# An antibody Fv against bacterial chorismate mutase

The binder covers a stretch of chorismate mutase that runs from a helix rich in basic residues, through a short loop, to the acidic start of the next helix. Every structure and outcome here is a computed prediction, with no affinity measurements behind it.

Target sequence: MDIEDWREKIDKVDTQILELINKRSEFSIKIGQIKVHNGIPIHSPEREKTIMKRMQKINSGPLSDDGVLRIFERIIDESRKLEKDIAKNKISNKEEG

Starting Fv: VH: EVKLVESGGGLVKPGGSLKLSCTASGIYISQEEMSWVRQIPEKRLEWVASIDFDGDTYYPDSVKGRFTISRDNVRNILYLQMSSLRSEDTALYYCARLTAKSYWGQGTLVTVSS VL: DIVMTQAAFSNPVTLGTSASISCRSTKSLDDPYGPILFYWYLQKPGQSPQLLIYQVTKRASGVPDRFSSSGSGTDFTLRISRVEAEDVGVYYCAQDKDDIITFGGGTKLEIK

Modelled complex:
Amino acid sequence: MDIEDWREKIDKVDTQILELINKRSEFSIKIGQIKVHNGIPIHSPEREKTIMKRMQKINSGPLSDDGVLRIFERIIDESRKLEKDIAKNKISNKEEG
Amino acid sequence: EVKLVESGGGLVKPGGSLKLSCTASGIYISQEEMSWVRQIPEKRLEWVASIDFDGDTYYPDSVKGRFTISRDNVRNILYLQMSSLRSEDTALYYCARLTAKSYWGQGTLVTVSS
Amino acid sequence: DIVMTQAAFSNPVTLGTSASISCRSTKSLDDPYGPILFYWYLQKPGQSPQLLIYQVTKRASGVPDRFSSSGSGTDFTLRISRVEAEDVGVYYCAQDKDDIITFGGGTKLEIK
């Protein structure tokens, strides 16, 4: 296989990664809506550590454990931003019917 | 190549203290979950301590309050401080990583005897 | 603590045939929010343990595909197809539910 063949394989995987991250984001939005309804804080450091710890425990490589931490920190940060944005925007933009 | 080398084992009287070291090469232990596991010859394995990526530590009840795991990130060394040692603590002590990427040292022998 | 139970010896097998090793836990290892942290290790004579299986079914790097594993809840099984002489040793199961790790007592693989 040459470089072009490997790039084609990566491109297919990248599409799947994006789909899974967006599916995860949909779930984060629903969690954020529940938190706003019940007055629960958006930020949950203990939950975030639990996620990162589990990912390290099942990480077989070739990514380093530090690499997995950095990736999931970014994913979690974006999820937290979505939860905050939904709370601000959805409540203030109540639809009139 | 990952290599873990334990040292500091030996003969200790009951009630005594001992500090084990594990020198790591080929990996950095600073952001990795690392553990100590002991084995009585031809007997079961027993986990005795872990330290996670965030520095939190975990112990079974059998050693809690007597054993302390720690690490020196600059020297890349994992430690096990043992105190109030009992004859039941006699074992070969392995430095190990017990996750999906598993590594084990060859062990250092601790003998607790009068 | 979760107790992991194994028979001390496997049923003896002829080289090139299959072997099975069972492990049972006193408490379900199922986790509705995450992976089952269940492992198989092999300790060959005179060596340190080495990881064979993690996350119930996943082979560690370099482990041949003749090793497979299944299970959930309290019951887990390691299967070795086409047993080879180098497979001789003691097989340990282990769990890491809630950051408290326990090992089974080990099962010695016997060759006829």
């Amino acid at each position: 296989m040459d470089i072009e063949d490997w790039r084609e394989k990566i491109d297919k995987v990248d599409t799947q990664i994006l789909e899974l991250i967006n599916k995860r984001s949909e779930f984060s939005i629903k969690i954020g809506q529940i938190k706003v309804h019940n007055g629960i804080p958006i930020h949950s450091p203990e939950r975030e550590k639990t996620i990162m710890k589990r990912m390290q425990k099942i990480n077989s490589g070739p990514l380093s454990d530090d690499g997995v931490l950095r990736i999931f920190e970014r994913i979690i940060d974006e999820s937290r931003k979505l939860e905050k944005d939904i709370a601000k925007n959805k409540i203030s933009n109540k639809e009139e019917g | 190549e990952v290599k873990l080398v334990e040292s500091g084992g030996g003969l200790v009287k009951p009630g005594g203290s001992l500090k084990l070291s594990c020198t790591a090469s080929g990996i950095y232990i600073s952001q990795e979950e690392m553990s100590w596991v002991r084995q009585i010859p031809e007997k079961r394995l027993e986990w005795v301590a872990s330290i996670d990526f965030d520095g939190d530590t975990y112990y079974p009840d059998s050693v809690k309050g007597r054993f302390t795991i720690s690490r020196d990130n600059v020297r890349n060394i994992l430690y096990l401080q043992m105190s109030s040692l009992r004859s039941e603590d006699t074992a070969l002590y392995y430095c190990a990583r017990l996750t999906a990427k598993s590594y084990w040292g060859q062990g250092t022998l601790v003998t607790v005897s009068s | 603590d979760i107790v992991m139970t194994q028979a001390a010896f496997s049923n003896p097998v002829t080289l090139g045939t299959s072997a099975s090793i069972s492990c049972r836990s006193t408490k379900s290892l199922d986790d509705p929010y995450g992976p089952i942290l269940f492992y198989w290790y092999l300790q060959k004579p005179g060596q340190s343990p080495q990881l064979l299986i993690y996350q119930v079914t996943k082979r560690a790097s370099g482990v041949p595909d003749r090793f497979s594993s299944s299970g959930s809840g309290t019951d887990f099984t390691l299967r070795i197809s086409r047993v080879e002489a180098e497979d001789v040793g003691v097989y340990y199961c282990a769990q890491d539910k809630d950051d408290i790790i326990t090992f089974g007592g080990g099962t010695k693989l016997e060759i006829k």

Numbering is sequential along each chain. Binder residues are marked heavy or light; all others belong to the target. Each variant is built on and compared with the template, the best design so far.

At the start, acidic residues in heavy CDR-H2 and light CDR-L3 meet the target's Lys49, Lys53 and Lys57. Heavy Phe53 lies against the same helix, while heavy CDR-H3 follows the loop to Asp65.

## 1. Heavy 56 and light 39

Heavy Asp56Lys with light Tyr39Phe is expected to reduce affinity. Heavy Asp56, in CDR-H2, forms a salt bridge with Lys49, whereas lysine finds no lasting partner. Light Tyr39 in CDR-L1 only grazes Lys57, and phenylalanine makes no stable contact. Reversing a charge beside a target lysine is the likelier cost, though the swaps are not separated.

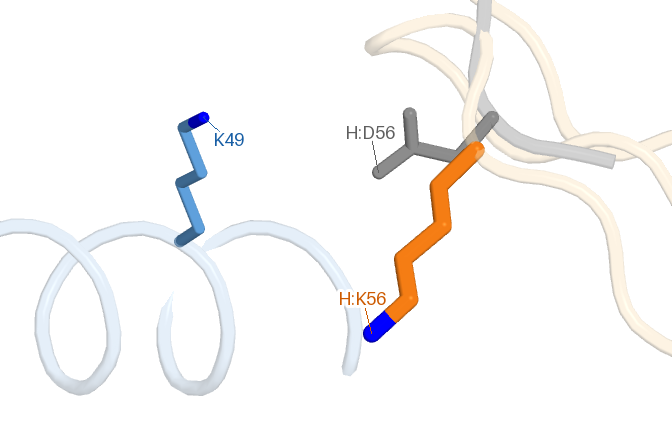
Heavy Asp56Lys beside Lys49, with the old side chain gray, the new one orange and target residues blue. Each close-up shows one of several predicted models, with close polar atoms joined by dashes; the discussion ignores those that don't recur across predictions.

## 2. Heavy 58 and light 96

With heavy Tyr58Leu and light Asp96Phe, predicted affinity decreases sharply. In the template, heavy Tyr58 (CDR-H2) hydrogen-bonds to Lys53 and light Asp96 (CDR-L3) forms a salt bridge with Lys57. The variant cannot be placed reliably, so its contacts are unknown. A bulky ring may fit poorly against Lys57.

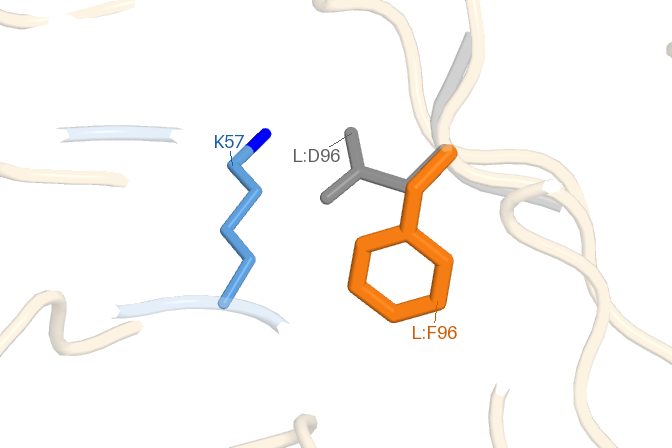
Light Asp96Phe near Lys57, with the variant laid onto the template's pose.

## 3. Heavy 32 and 101

Heavy Glu32Val with heavy Lys101Asp scores level with the template. In CDR-H1, valine removes a negative charge beside Asp65 and touches both Asp65 and Asp66. In CDR-H3, lysine's contact with Ser60 and its hydrogen bond to the Leu63 backbone give way to an aspartate near Asp65. One repulsion replaces another, so the effects may cancel.

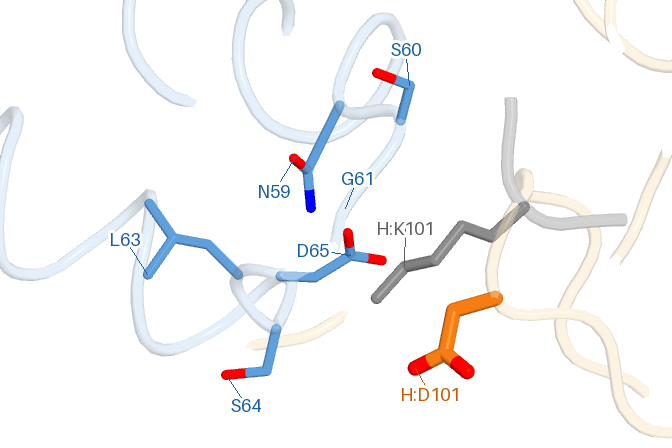
Heavy Lys101Asp beside the target stretch from Asn59 to Asp65.

## 4. Heavy 101 and light 34

Heavy Lys101Thr with light Gly34Arg is computed to be strongly unfavorable. No dependable pose emerges to compare with heavy Lys101's hold on Ser60 and Leu63. Light Gly34 in CDR-L1 just brushes Arg54, so arginine there could bring crowding and repulsion, or distort a loop that needs glycine's flexibility.

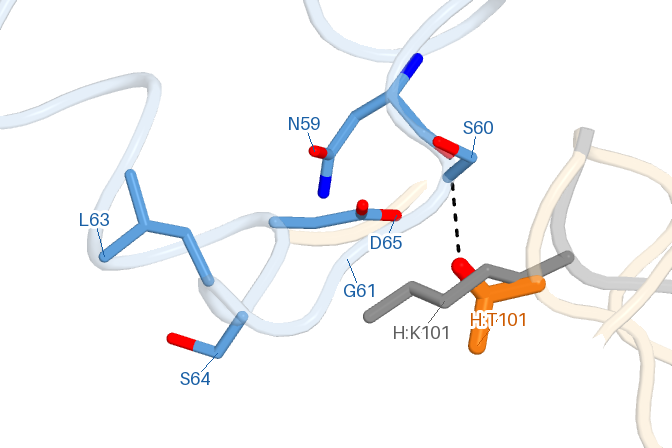
Heavy Lys101Thr with target residues including Ser60, Leu63 and Asp65.

## 5. Heavy 31 and 102

Heavy Gln31Lys with heavy Ser102Asn is expected to enhance affinity. Heavy 31, in CDR-H1, keeps its backbone hydrogen bond to Gln56, and the lysine now rests against Asp66. Heavy 102, in CDR-H3, has no persistent target contact as either residue. A positive charge near the acidic helix is a plausible explanation, but both swaps enter the template together.

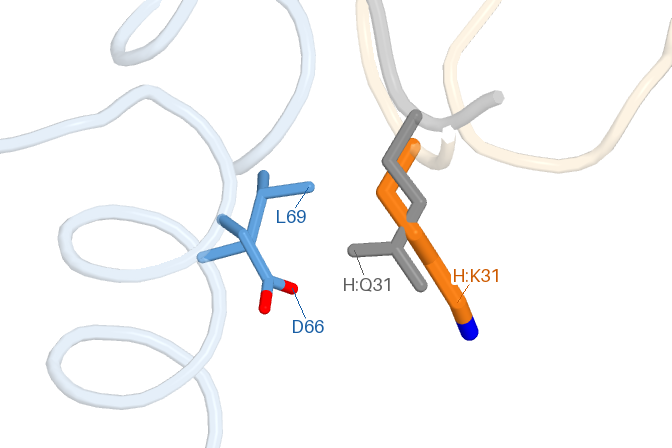
Heavy Gln31Lys near Asp66 and Leu69.

## 6. Heavy 52 and 58

Predicted affinity is lower with heavy Asp52Glu and heavy Tyr58Phe, both in CDR-H2. Glutamate keeps aspartate's salt bridges to Lys49 and Lys53 and lies closer against Lys53. Phenylalanine lacks the hydroxyl that bonds to Lys53, and light Asp99 loses its bridge to Lys57. The longer acid may unsettle this charged network, perhaps compounded by the missing hydroxyl.

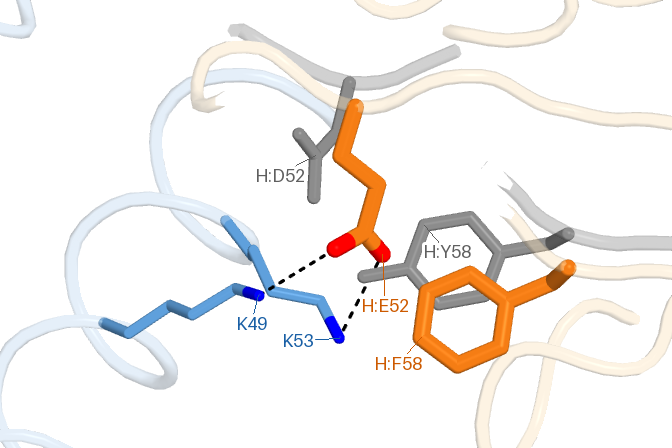
Heavy Asp52Glu and Tyr58Phe with Lys49 and Lys53.

## 7. Heavy 31 and light 33

Heavy Lys31Arg with light Tyr33Arg leaves predicted affinity about the same. Heavy Arg31 retains the Gln56 bond, reaches Leu69 and forms salt bridges with Asp66 and Glu73. Light 33, in CDR-L1, loses its backbone hydrogen bond to Arg54 and puts a positive charge near Arg47. The added salt bridges yield no net gain in this pairing.

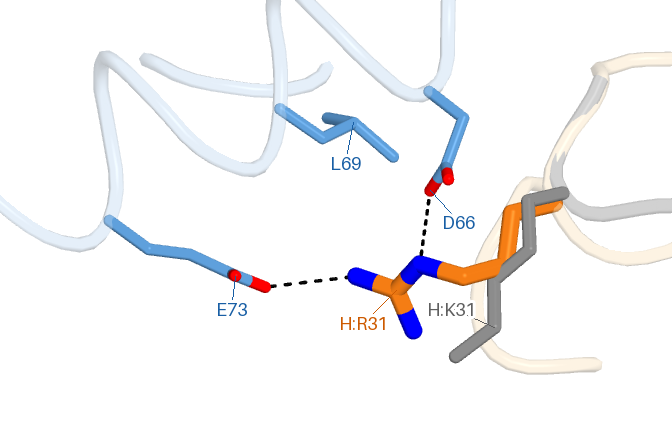
Heavy Lys31Arg with Asp66, Leu69 and Glu73.

## 8. Heavy 32 and 53

Heavy Glu32Asn with heavy Phe53Gln scores below the template. Asparagine sheds the repulsion with Asp65, bonds to its backbone and touches Ser64. Heavy Phe53 lies against Lys49, Met52, Lys53 and Leu69, but glutamine shifts to Asp65, Asp66 and Leu69. Heavy Lys31 also trades Gln56 for the backbone of Asp65 and Asp66, and heavy Asp52 loses Lys49. The ring probably helps seat the binder on the basic helix.

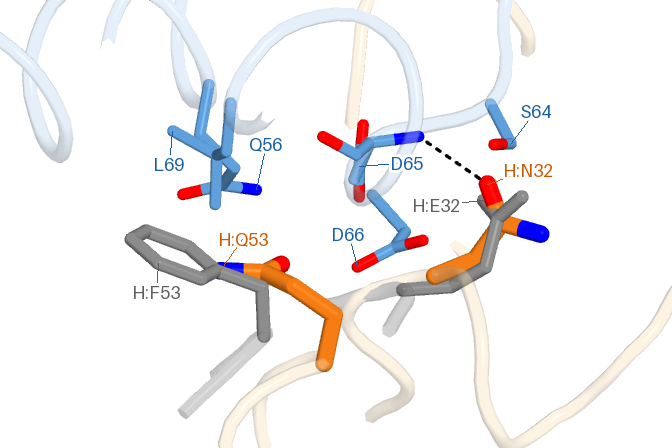
Heavy Phe53Gln and Glu32Asn near Gln56, Asp65, Asp66 and Leu69, with the old binder laid onto the new pose.

## 9. Light 54 and 96

Light Tyr54Val with light Asp96Asn is computed to be roughly neutral. At framework position 54, valine touches Ser60 as tyrosine does. Light Asn96 replaces the salt bridge to Lys57 with a backbone hydrogen bond. Light Leu37 and Gln55 gain contacts with Ile58, while heavy Tyr58 loses its bond to Lys53. Light 96 therefore seems able to manage without a charge if it stays small and polar.

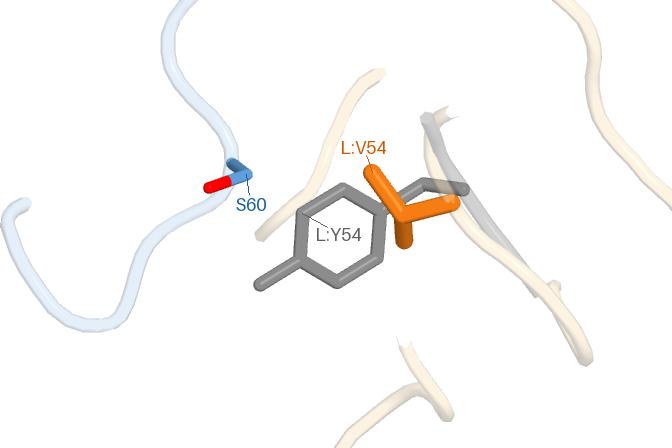
Light Tyr54Val at Ser60, with the old binder laid onto the new pose.

## 10. Heavy 32 and light 33

With heavy Glu32Ile and light Tyr33Arg, predicted affinity increases. Isoleucine sits against Asp65 without glutamate's like charge. Light Arg33 gives up the backbone bond to Arg54 and brings a positive charge near it, which is no obvious help. Elsewhere, light Gln55 bonds to the Ile58 backbone, while heavy Ala100 loses Lys57 and Ile58. Relief of repulsion at Asp65 is a reasonable reading, though not isolated. Both swaps join the template.

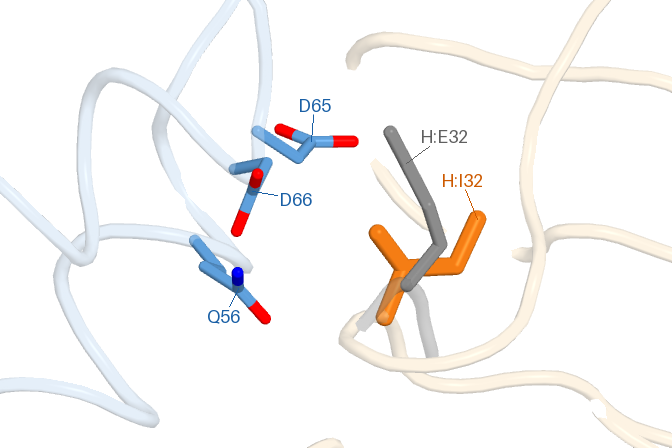
Heavy Glu32Ile with Gln56, Asp65 and Asp66.

## 11. Heavy 58 and 101

Heavy Tyr58Leu with heavy Lys101Thr scores about even with the template. Leucine loses the hydrogen bond to Lys53. Threonine gives up Asn59 and the Leu63 backbone, but keeps Ser60 and hydrogen-bonds to Asp65. Since both swaps are tolerated here, the large drops in variants 2 and 4 more likely stem from light Asp96Phe and light Gly34Arg, although the template has since changed.

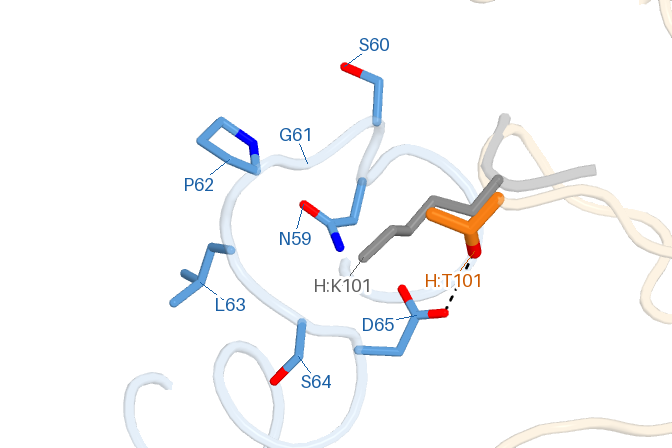
Heavy Lys101Thr beside the target stretch from Asn59 to Asp65.

## 12. Heavy 32 and 53

Heavy Ile32Val with heavy Phe53Ile is expected to reduce affinity. Valine preserves the Asp65 contact, but heavy Ile53 reaches only Leu69, leaving Lys49, Met52 and Lys53. Heavy Lys31 gains a salt bridge to Asp66, while heavy Asp52 and Asp54 lose theirs to Lys49 and light Asp31 loses its bridge to Arg54. Together with variant 8, this suggests heavy 53 needs the ring's breadth as well as its hydrophobicity.

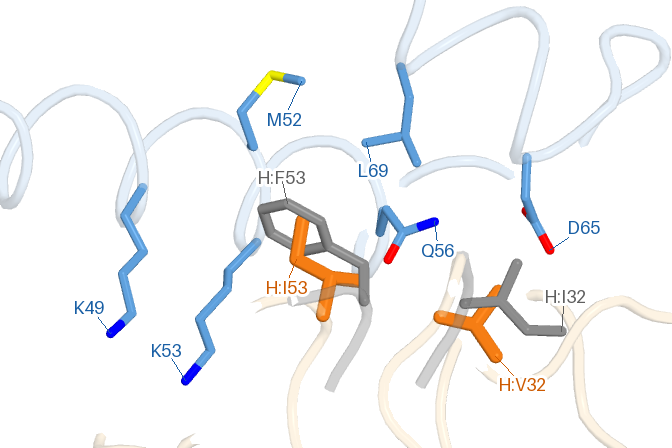
Heavy Phe53Ile and Ile32Val with target residues including Lys49, Met52, Lys53, Asp65 and Leu69.

## 13. Heavy 33 and light 55

Predicted affinity is essentially unchanged by heavy Glu33Gln and light Gln55Leu. Heavy 33, in CDR-H1, only skims the basic helix in either form. In CDR-L2, leucine exchanges a hydrogen bond to the Ile58 backbone for nonpolar contact with that residue. Heavy Ala100 regains its Lys57 backbone bond as heavy Asp52 loses its Lys53 bridge, so the trades may balance.

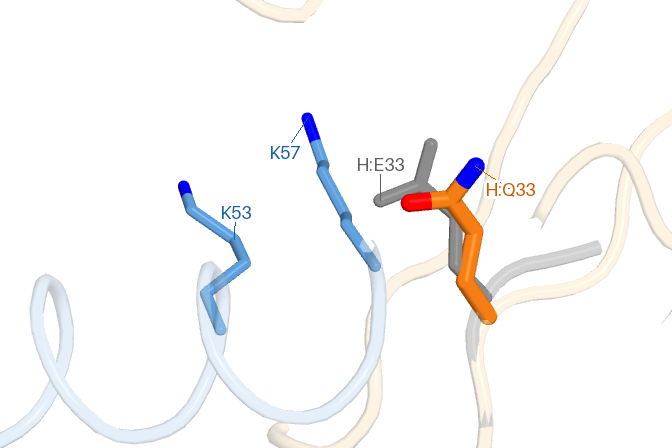
Heavy Glu33Gln near Lys53 and Lys57.

## 14. Heavy 31 and light 35

Heavy Lys31Phe with light Pro35Trp is computed to be unfavorable. Phenylalanine keeps the backbone bond to Gln56 and touches Leu69, but removes the positive charge near Asp66. In CDR-L1, tryptophan lies against Arg54 and Ile58 without proline's backbone hydrogen bond to Arg54, and light Gln55 loses its bond to Ile58. The added aromatic surface apparently fails to repay these polar losses.

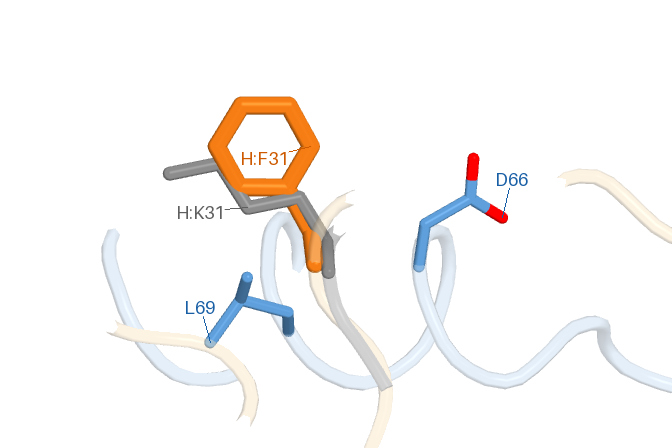
Heavy Lys31Phe near Asp66 and Leu69.

## 15. Heavy 58 and light 31

Predicted affinity decreases with heavy Tyr58Trp and light Asp31Pro. Tryptophan only grazes Lys53, where tyrosine makes a hydrogen bond. Proline removes light Asp31's salt bridge to Arg54, and nearby light Pro35 and Leu37 lose their contacts with Arg54 and Lys57. Because variant 11 tolerates losing the tyrosine's bond, a disturbed CDR-L1 is the likelier cause.

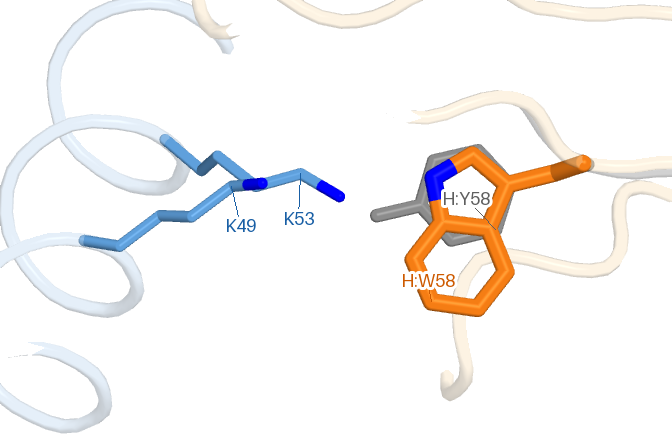
Heavy Tyr58Trp with Lys49 and Lys53.

## 16. Heavy 101 and light 33

Heavy Lys101Asp with light Arg33Gln scores below the template. Aspartate loses lysine's contacts with Asn59, Ser60 and Leu63 and sits near the like-charged Asp65. Light Gln33 removes a repulsion and restores a backbone bond to Arg54, although light Pro35 loses its own. The acid near Asp65 probably costs more here than in variant 3 overall, where removing heavy Glu32 could offset it.

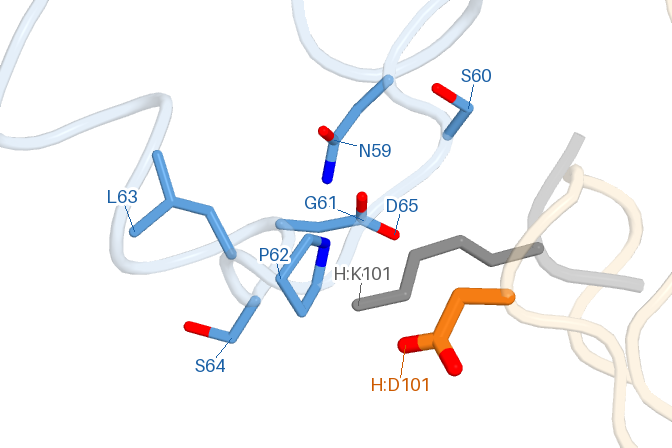
Heavy Lys101Asp with target residues including Asn59, Ser60, Leu63 and Asp65.

## The resulting design

The best design is variant 10, which carries heavy Gln31Lys, Glu32Ile and Ser102Asn, and light Tyr33Arg. Its predicted affinity is far higher than that of the starting Fv, and its interface is modelled with moderate confidence.

Final Fv: VH: EVKLVESGGGLVKPGGSLKLSCTASGIYISKIEMSWVRQIPEKRLEWVASIDFDGDTYYPDSVKGRFTISRDNVRNILYLQMSSLRSEDTALYYCARLTAKNYWGQGTLVTVSS VL: DIVMTQAAFSNPVTLGTSASISCRSTKSLDDPRGPILFYWYLQKPGQSPQLLIYQVTKRASGVPDRFSSSGSGTDFTLRISRVEAEDVGVYYCAQDKDDIITFGGGTKLEIK

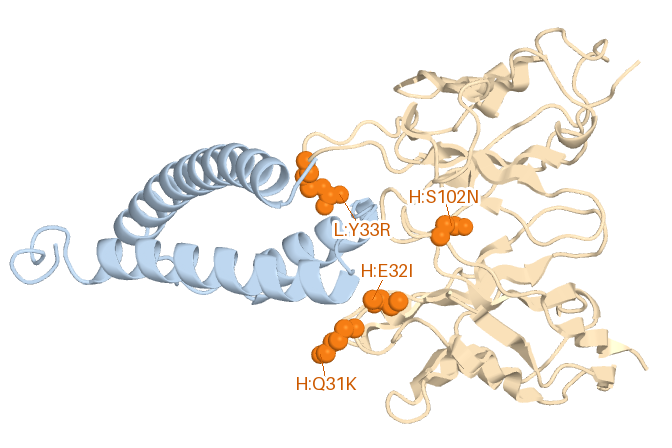
The final complex, with the target pale blue, the binder pale orange and side chains that differ from the start as orange spheres.

## What the target wants

The predictions favor matching each end of this surface with opposite charge, though every swap is judged as part of a pair. On the basic helix, they favor aspartates at heavy 52, 54 and 56 and light 31 and 99, facing Lys49, Lys53, Arg54 and Lys57. Heavy 53 does best as phenylalanine, spanning Met52, Leu69 and the neighboring lysines. Light 96 suits a small acidic or polar residue.

At the acidic end, they favor lysine or arginine at heavy 31, an uncharged residue such as isoleucine at heavy 32, and lysine or threonine at heavy 101. Heavy Arg97, never varied, supplies a salt bridge to Asp65. Heavy 33 and light 54 and 55 appear more forgiving.

The predictions argue against acids beside Asp65, a positive charge at heavy 56, and losing the ring at heavy 53. Bulky residues at light 34, 35 or 96 and proline at light 31 also look best avoided.